User: The target is a DUF4149 domain-containing protein from Chloroflexota, possibly just one domain of it, and the binder is a 73-residue minibinder.

Target sequence: MKKVGKVLPGLLARDWKPGRAAFAGLIATFIYSIAMESDKVLIGNRFSDVRFLEGMLAGEKRSKRITALAWLLHLLNGVVLAELYAAVIKRFLPGPAWLRGTIFGETFVFAIWWITPLADKYHPLIRNGEMPHLFRWRSFWQNMLRHASYGLALGLLYPNRDNK

Starting binder: GKHPPTKKEQALEMLAKQIGYLNVIEFLLDIPDAVAKDSGDEFALEAIKAFKKFIKALKAFFQSQYKFWASLN

Structure prediction before any mutation:
């Protein structure tokens, strides 16, 4: 009977610090957002995670309230990913903390890549042409760059204790 | 009727956002810095110090780019 209750705590890292992970995730999300603004200009593909979330919330409508809600979801996603990294994934990754964080960010892109055709089919701002398709090479490499930037920052701000 | 943004206006807007995000990062770094100082965590203090130095340099670069674009006609 204790097996079920012990399995979930046993999957969680013993040295997990939820508060530290949350702040690392928040800061890493702003690093992600700097990469997002940069790659839109450099690659010329105007893919925006925040605008994508606005479309999920309210379709083609624009308002400051919708933008604020989209930013809250953007930040929450970054915190949730940081908690997943800190609590579960980090201990299975090799190397120094910056590399572990970077690997985590990059592998997450591969994990979510398969939902991008669904987004292209159903997302109102992609369907109306305001946003580019996500299932394309430019959007893929933008996701890789953004998540590498996020993961690098996360790894640097949530370091290893045993591998210094 | 508004005019569409020029390349200059687009660059200035993007650089302002990037500088703003860097300002938020600097503010948020005070929390893990204080926690590391309170706990005596020398490794975390060094990591945060290096990250702050990088953020300061990146902000200076974007501020320099902002001034460059602002000087164009």
């Amino acid at each position: 009977m204790k097996k079920v209750g012990k399995v979930l705590p046993g999957l969680l890292a013993r040295d997990w610090k939820p508060g530290r992970a949350a702040f690392a995730g928040l800061i890493a999300t702003f690093i992600y957002s700097i990469a997002m603004e940069s790659d839109k200009v450099l690659i010329g593909n105007r893919f925006s995670d925040v605008r994508f979330l606005e479309g999920m919330l309210a379709g083609e409508k624009r308002s400051k309230r919708i933008t604020a809600l989209a930013w809250l979801l953007h930040l929450l996603n970054g915190v949730v990913l940081a908690e997943l990294y800190a609590a579960v994934i980090k201990r299975f990754l090799p190397g120094p903390a910056w590399l572990r964080g970077t690997i985590f960010g990059e592998t997450f892109v591969f994990a979510i890549w398969w939902i991008t055709p669904l987004a292209d089919k159903y997302h109102p701002l992609i369907r109306n042409g305001e946003m580019p398709h996500l299932f394309r090479w430019r959007s893929f490499w933008q996701n890789m760059l953004r998540h590498a930037s996020y993961g690098l920052a996360l790894g640097l701000l949530y370091p290893n204790r045993d591998n210094k | 009727g508004k005019h569409p943004p020029t390349k200059k206006e687009q660059a200035l807007e993007m650089l302002a956002k990037q500088i703003g995000y860097l300002n938020v990062i600097e503010f948020l770094l005070d929390i893990p810095d204080a926690v590391a100082k309170d706990s005596g965590d020398e490794f975390a203090l060094e990591a945060i110090k290096a990250f702050k130095k990088f953020i300061k340099a990146l902000k200076a670069f974007f501020q320099s780019q902002y001034k460059f674009w602002a000087s164009l006609n």

What does the site look like?

Advisor: It is mostly helical. The target offers a hydrophobic stretch of F23, I27, F30, I31 and I34, with E37, S38 and V41 at one end and R20 and the loop residues P159 and R161 at the other. Every structure and binding effect here, however plausible, is computed and has not been measured.

User: Would a variant with F to E at position 43 of the binder be preferred over the starting design?

Advisor: Yes, it is predicted to bind far better, and it becomes the current lead. This second-helix position rests against target P159 with either side chain. Elsewhere, binder M14 gains contact with target E37, and binder Q18 meets target I34 and hydrogen bonds to its backbone. A polar residue may suit this charged end of the site better than an aromatic ring.

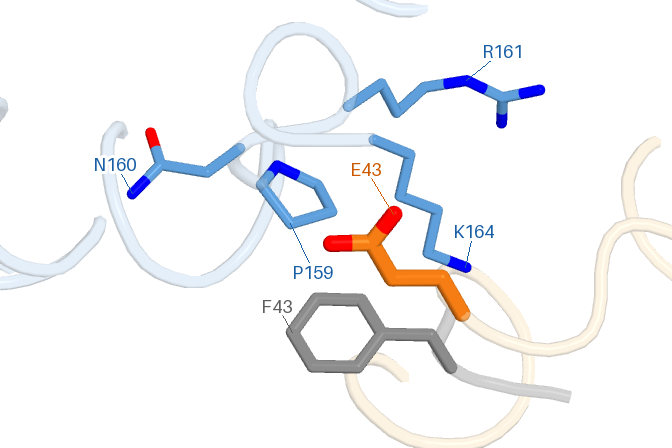
F to E at position 43 near target P159 and R161, with the old side chain gray, the new one orange and target residues blue. Throughout, dashed lines are the polar contacts of just the one model drawn; a bond that most other predictions lack is treated as absent in the text.

User: Evaluate the effect of L to W at position 28 on affinity.

Advisor: Predicted affinity drops sharply, so the current lead stays. In the first helix, L28 lies against target I27 and F30, whereas tryptophan keeps only F30. Some contacts form elsewhere, but binder Q18 loses its hydrogen bonds to target I34 and S38. The bulky ring probably shifts how the helix sits.

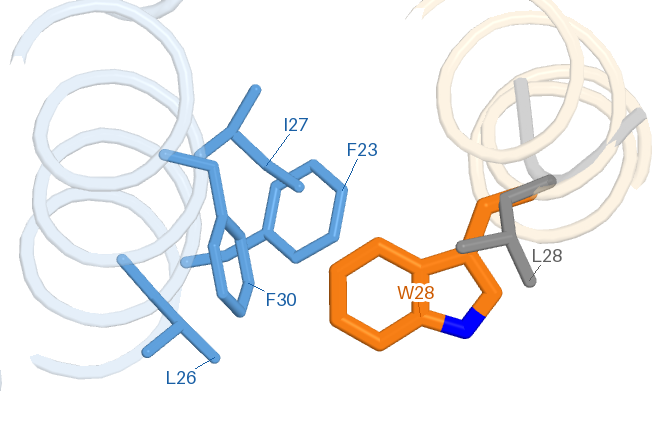
L to W at position 28 near target I27 and F30, with the old binder laid onto the new pose.

User: How does D to L at position 41 stack up against the current lead?

Advisor: Far behind it in predicted binding. D41, in the binder's loop, forms salt bridges with target R20 and R161. Leucine only grazes those arginines and target K17, and binder I31 loses contact with target F23. The likely cost is giving up charge pairing with little packing in return.

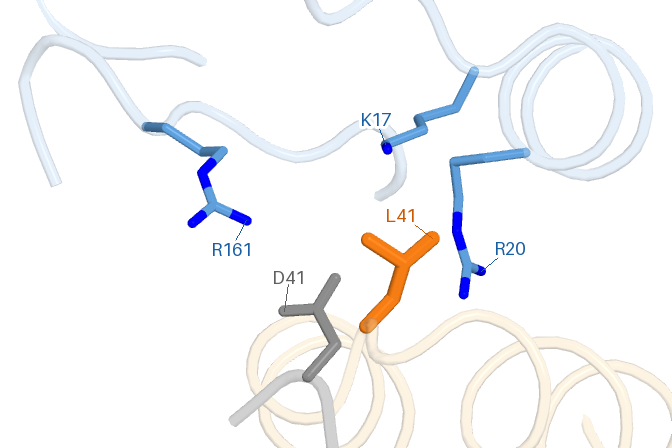
D to L at position 41, with target K17, R20 and R161.

User: Could you check whether Q to N at position 18 gives the target a stronger partner?

Advisor: Yes, a stronger one is predicted, and this variant becomes the current lead. In the first helix, asparagine keeps the hydrogen bond to target S38 and the packing against I34, while giving up glutamine's contact with E37 and its bond to the I34 backbone. Binder M14 now reaches target S38 too, so the shorter amide may let the helix settle more snugly.

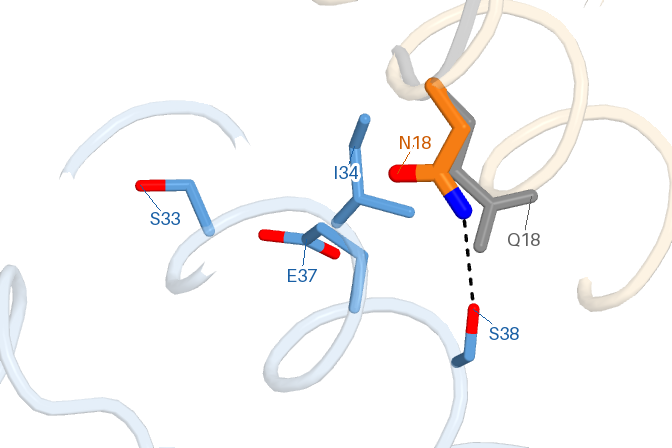
Q to N at position 18, with target I34, E37 and S38.

User: Would D to E at position 33 be preferred over the current lead?

Advisor: No, neither is predicted to bind better. This first-helix position makes no lasting contact with the target as either acid. Binder F51 picks up target L156, without apparent benefit.

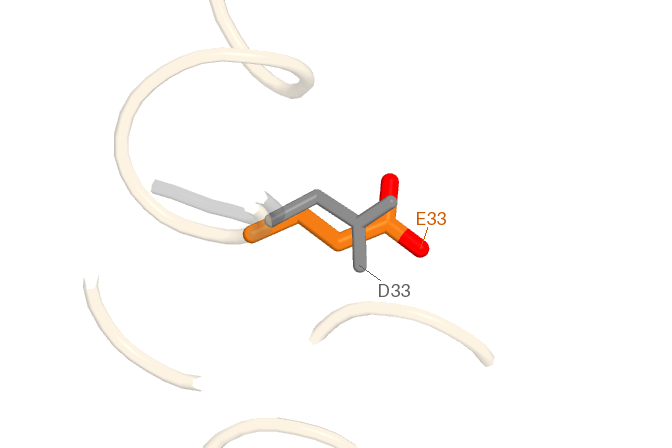
D to E at position 33, with no target residue close enough to be drawn.

User: What does V to I at position 24 do to affinity?

Advisor: It has no discernible effect on computed affinity. Both side chains lean on target F30 from the first helix, so the extra carbon seems to fit without adding anything.

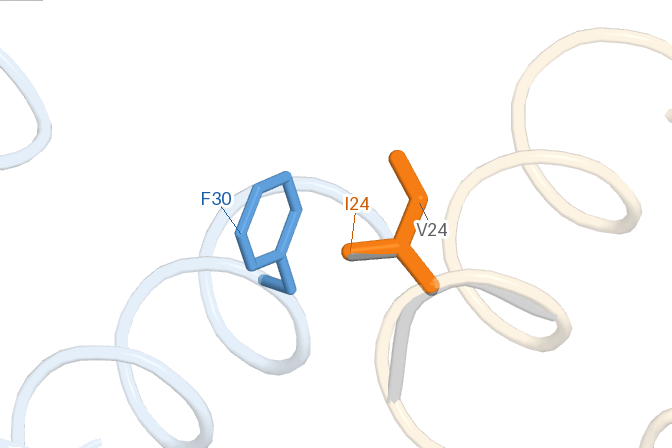
V to I at position 24, beside target F30.

User: How does L to E at position 29 compare with the current lead?

Advisor: It falls far behind in predicted binding. L29, in the first helix, sits against target I27. The variant has no reliable modelled pose, so its contacts cannot be described, but placing a charge against a hydrophobic surface is a plausible cause.

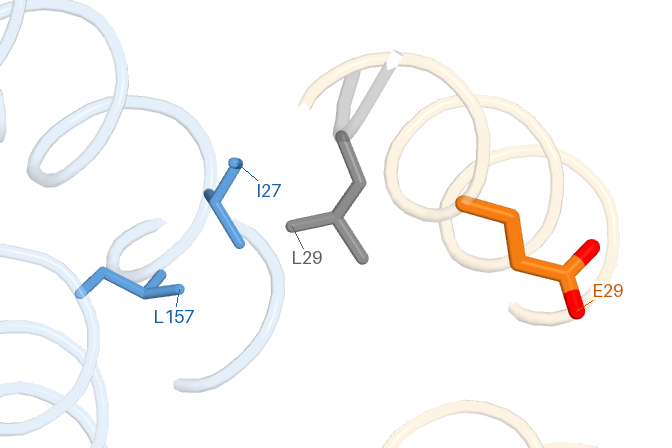
L to E at position 29 near target I27 and L157, with the variant laid onto the earlier design's pose.

User: Does E to Q at position 43 give the target a stronger partner?

Advisor: No, an equivalent one is predicted. In the current lead, E43 has no persistent target contact, and glutamine only brushes target N160 and R161. The negative charge appears dispensable in this design.

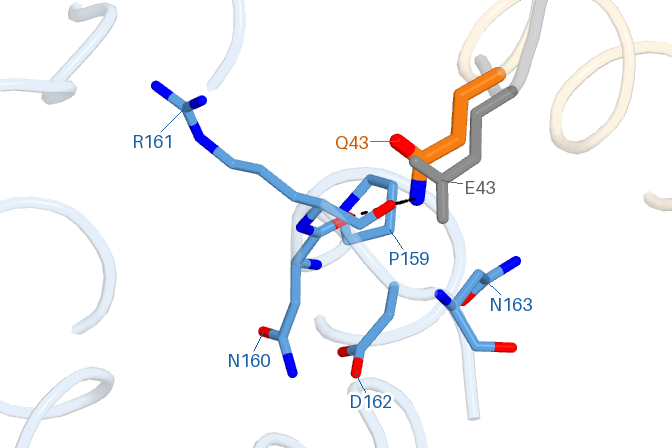
E to Q at position 43, with target P159, N160 and R161.

User: Would K to R at position 17 be the better choice for engaging the target?

Advisor: No, the two are expected to bind about equally. From the first helix, either residue lies against target E37 and forms a salt bridge with it, while sitting near the like charge of target K40. The mutation preserves both the attraction and the possible repulsion.

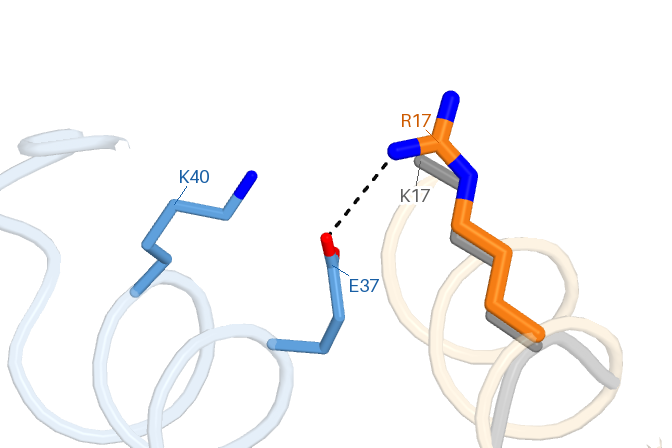
K to R at position 17 of the binder, with target E37 and K40.

User: Evaluate I to V at position 25 for its effect on affinity.

Advisor: Predicted affinity is essentially unchanged. I25, in the first helix, nestles among target I27, F30 and I31, and valine loses the I31 contact. Meanwhile binder N18 gains a hydrogen bond to the backbone of target I34, and binder F51 meets target L156, which may offset the loss.

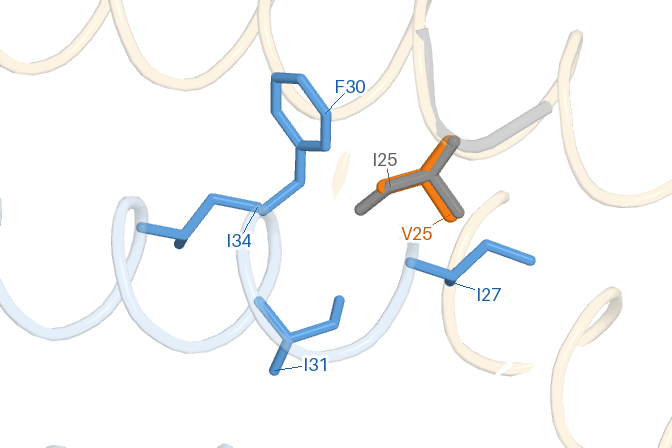
I to V at position 25, with target I27, F30 and I31.

User: Where does M to N at position 14 stand against the current lead?

Advisor: Far behind it in modelled binding. Methionine extends from the first helix across target E37, S38 and V41. Asparagine keeps V41 and hydrogen bonds to the E37 backbone, but no longer packs against E37 or S38. The new bond apparently cannot replace a long, nonpolar side chain.

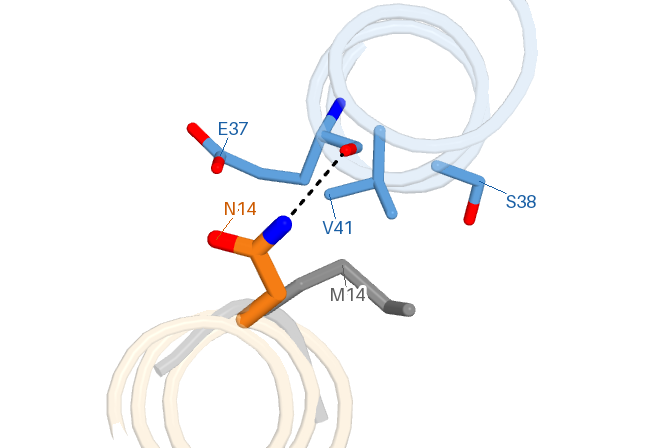
M to N at position 14, with target E37, S38 and V41.

User: Could you check whether E to N at position 43 makes a stronger partner?

Advisor: It makes an equivalent one, by prediction. Neither residue holds a steady contact with the target, so shortening the side chain and removing its charge seems to cost nothing.

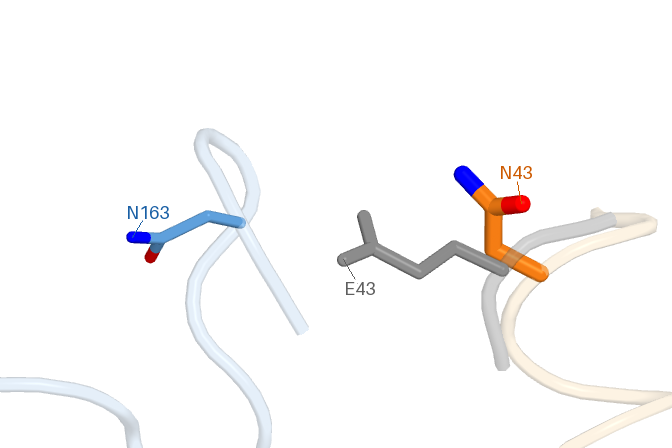
E to N at position 43, near target N163.

User: Would D to Y at position 41 be preferred over the current lead?

Advisor: No, neither has the edge in predicted binding. The loop loses its salt bridge to target R20, and binder I31 loses target F23, but tyrosine lies against target K17, R20 and R161. Aromatic rings pair well with long, positively charged side chains, which may explain why tyrosine holds level where leucine does not.

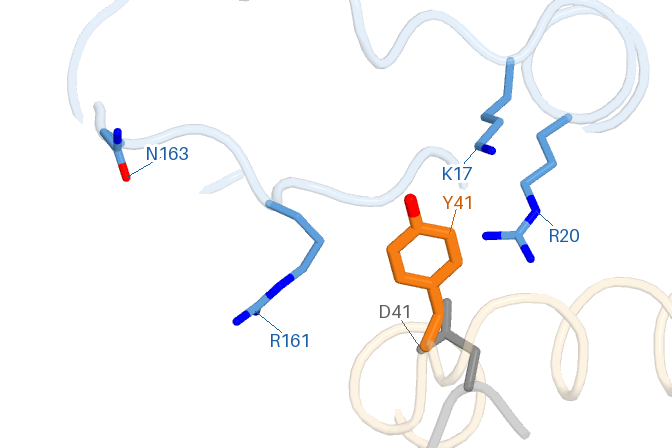
D to Y at position 41, with target K17, R20 and R161.

User: How does E to S at position 43 affect affinity?

Advisor: No clear change is predicted. Serine, like glutamate here, has no stable target contact. With glutamine and asparagine also level, the gain in the first trial more likely comes from replacing phenylalanine with something polar than from glutamate itself.

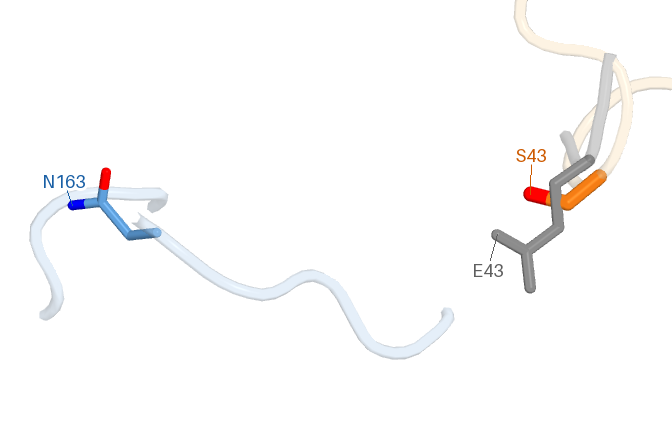
E to S at position 43, near target N163.

User: How does P to G at position 32 stack up on binding?

Advisor: It comes out ahead in the predictions and becomes the current lead. Both residues only skim target F23 from the first helix, so the differences lie elsewhere. Binder I48 takes over from binder I31 against target F23, and binder E43 gains a salt bridge to target R20 and contact with P159. Removing a rigid proline may let the binder's helices adjust to this end of the site.

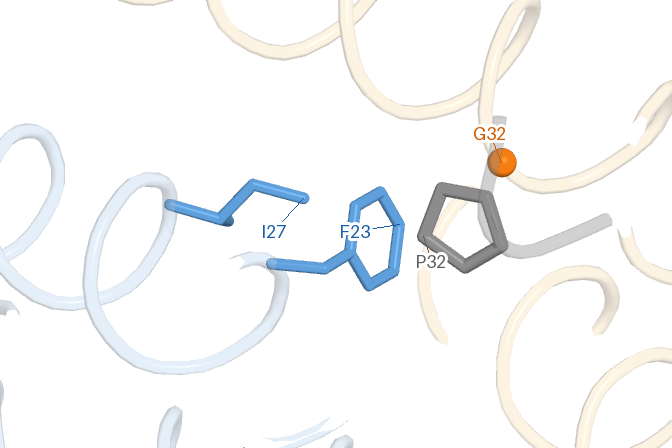
P to G at position 32, with target F23 and I27.

User: Does F to M at position 62 give the target a stronger partner than the current lead?

Advisor: No, a comparable one is expected. F62, in the second helix, rests on target I34, while methionine makes only glancing contact with I34 and S38. Binder E43 also loses a salt bridge to target R161. The contacts do not explain why these losses cost so little.

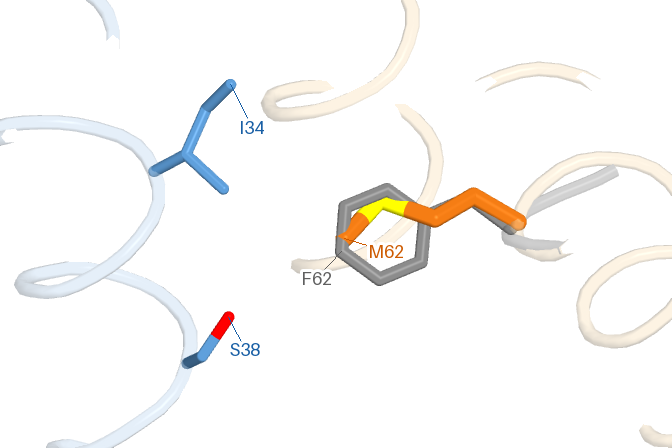
F to M at position 62, with target I34 and S38.

User: Which design is best overall?

Advisor: It is the one carrying F to E at position 43, Q to N at position 18 and P to G at position 32. It is predicted to bind far better than the start, and its interface is modelled with confidence.

Final binder: GKHPPTKKEQALEMLAKNIGYLNVIEFLLDIGDAVAKDSGDEEALEAIKAFKKFIKALKAFFQSQYKFWASLN

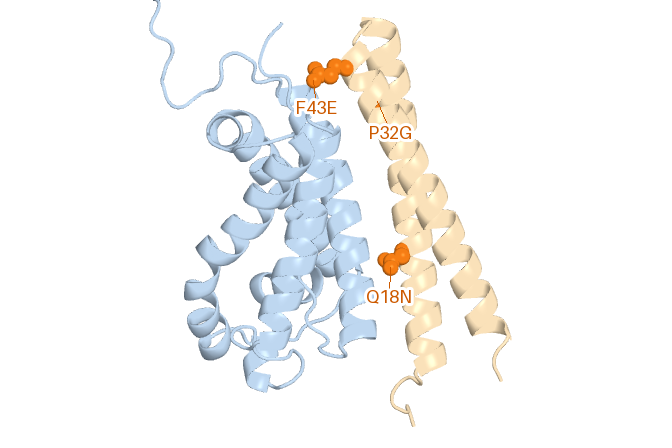
The whole final complex, with the target pale blue, the binder pale orange and the side chains that differ from the start as orange spheres.

User: What does this target want from a binder?

Advisor: The predictions favor a largely nonpolar helical face, with binder Y21, L22, V24, I25, L28 and L29 covering the target's stretch from I27 to I34. From the second helix, I48 meets target F23, F51 reaches target I27, I31, A153, L156 and L157, and F62 meets target I34. Binder Y21, L22, I48 and F51 are never mutated, so their importance rests on contacts alone. Modest hydrophobic swaps are tolerated at positions 24, 25 and 62.

Near target E37, S38 and V41, the predictions favor a long nonpolar side chain at binder position 14 and a short amide at 18, with lysine or arginine serving equally at 17. Near the target's arginines, they favor aspartate or tyrosine at binder position 41 and a polar residue at 43, along with glycine over proline at 32. They weigh against asparagine at 14, a bulky tryptophan at 28, a negative charge at 29, leucine at 41 and phenylalanine at 43.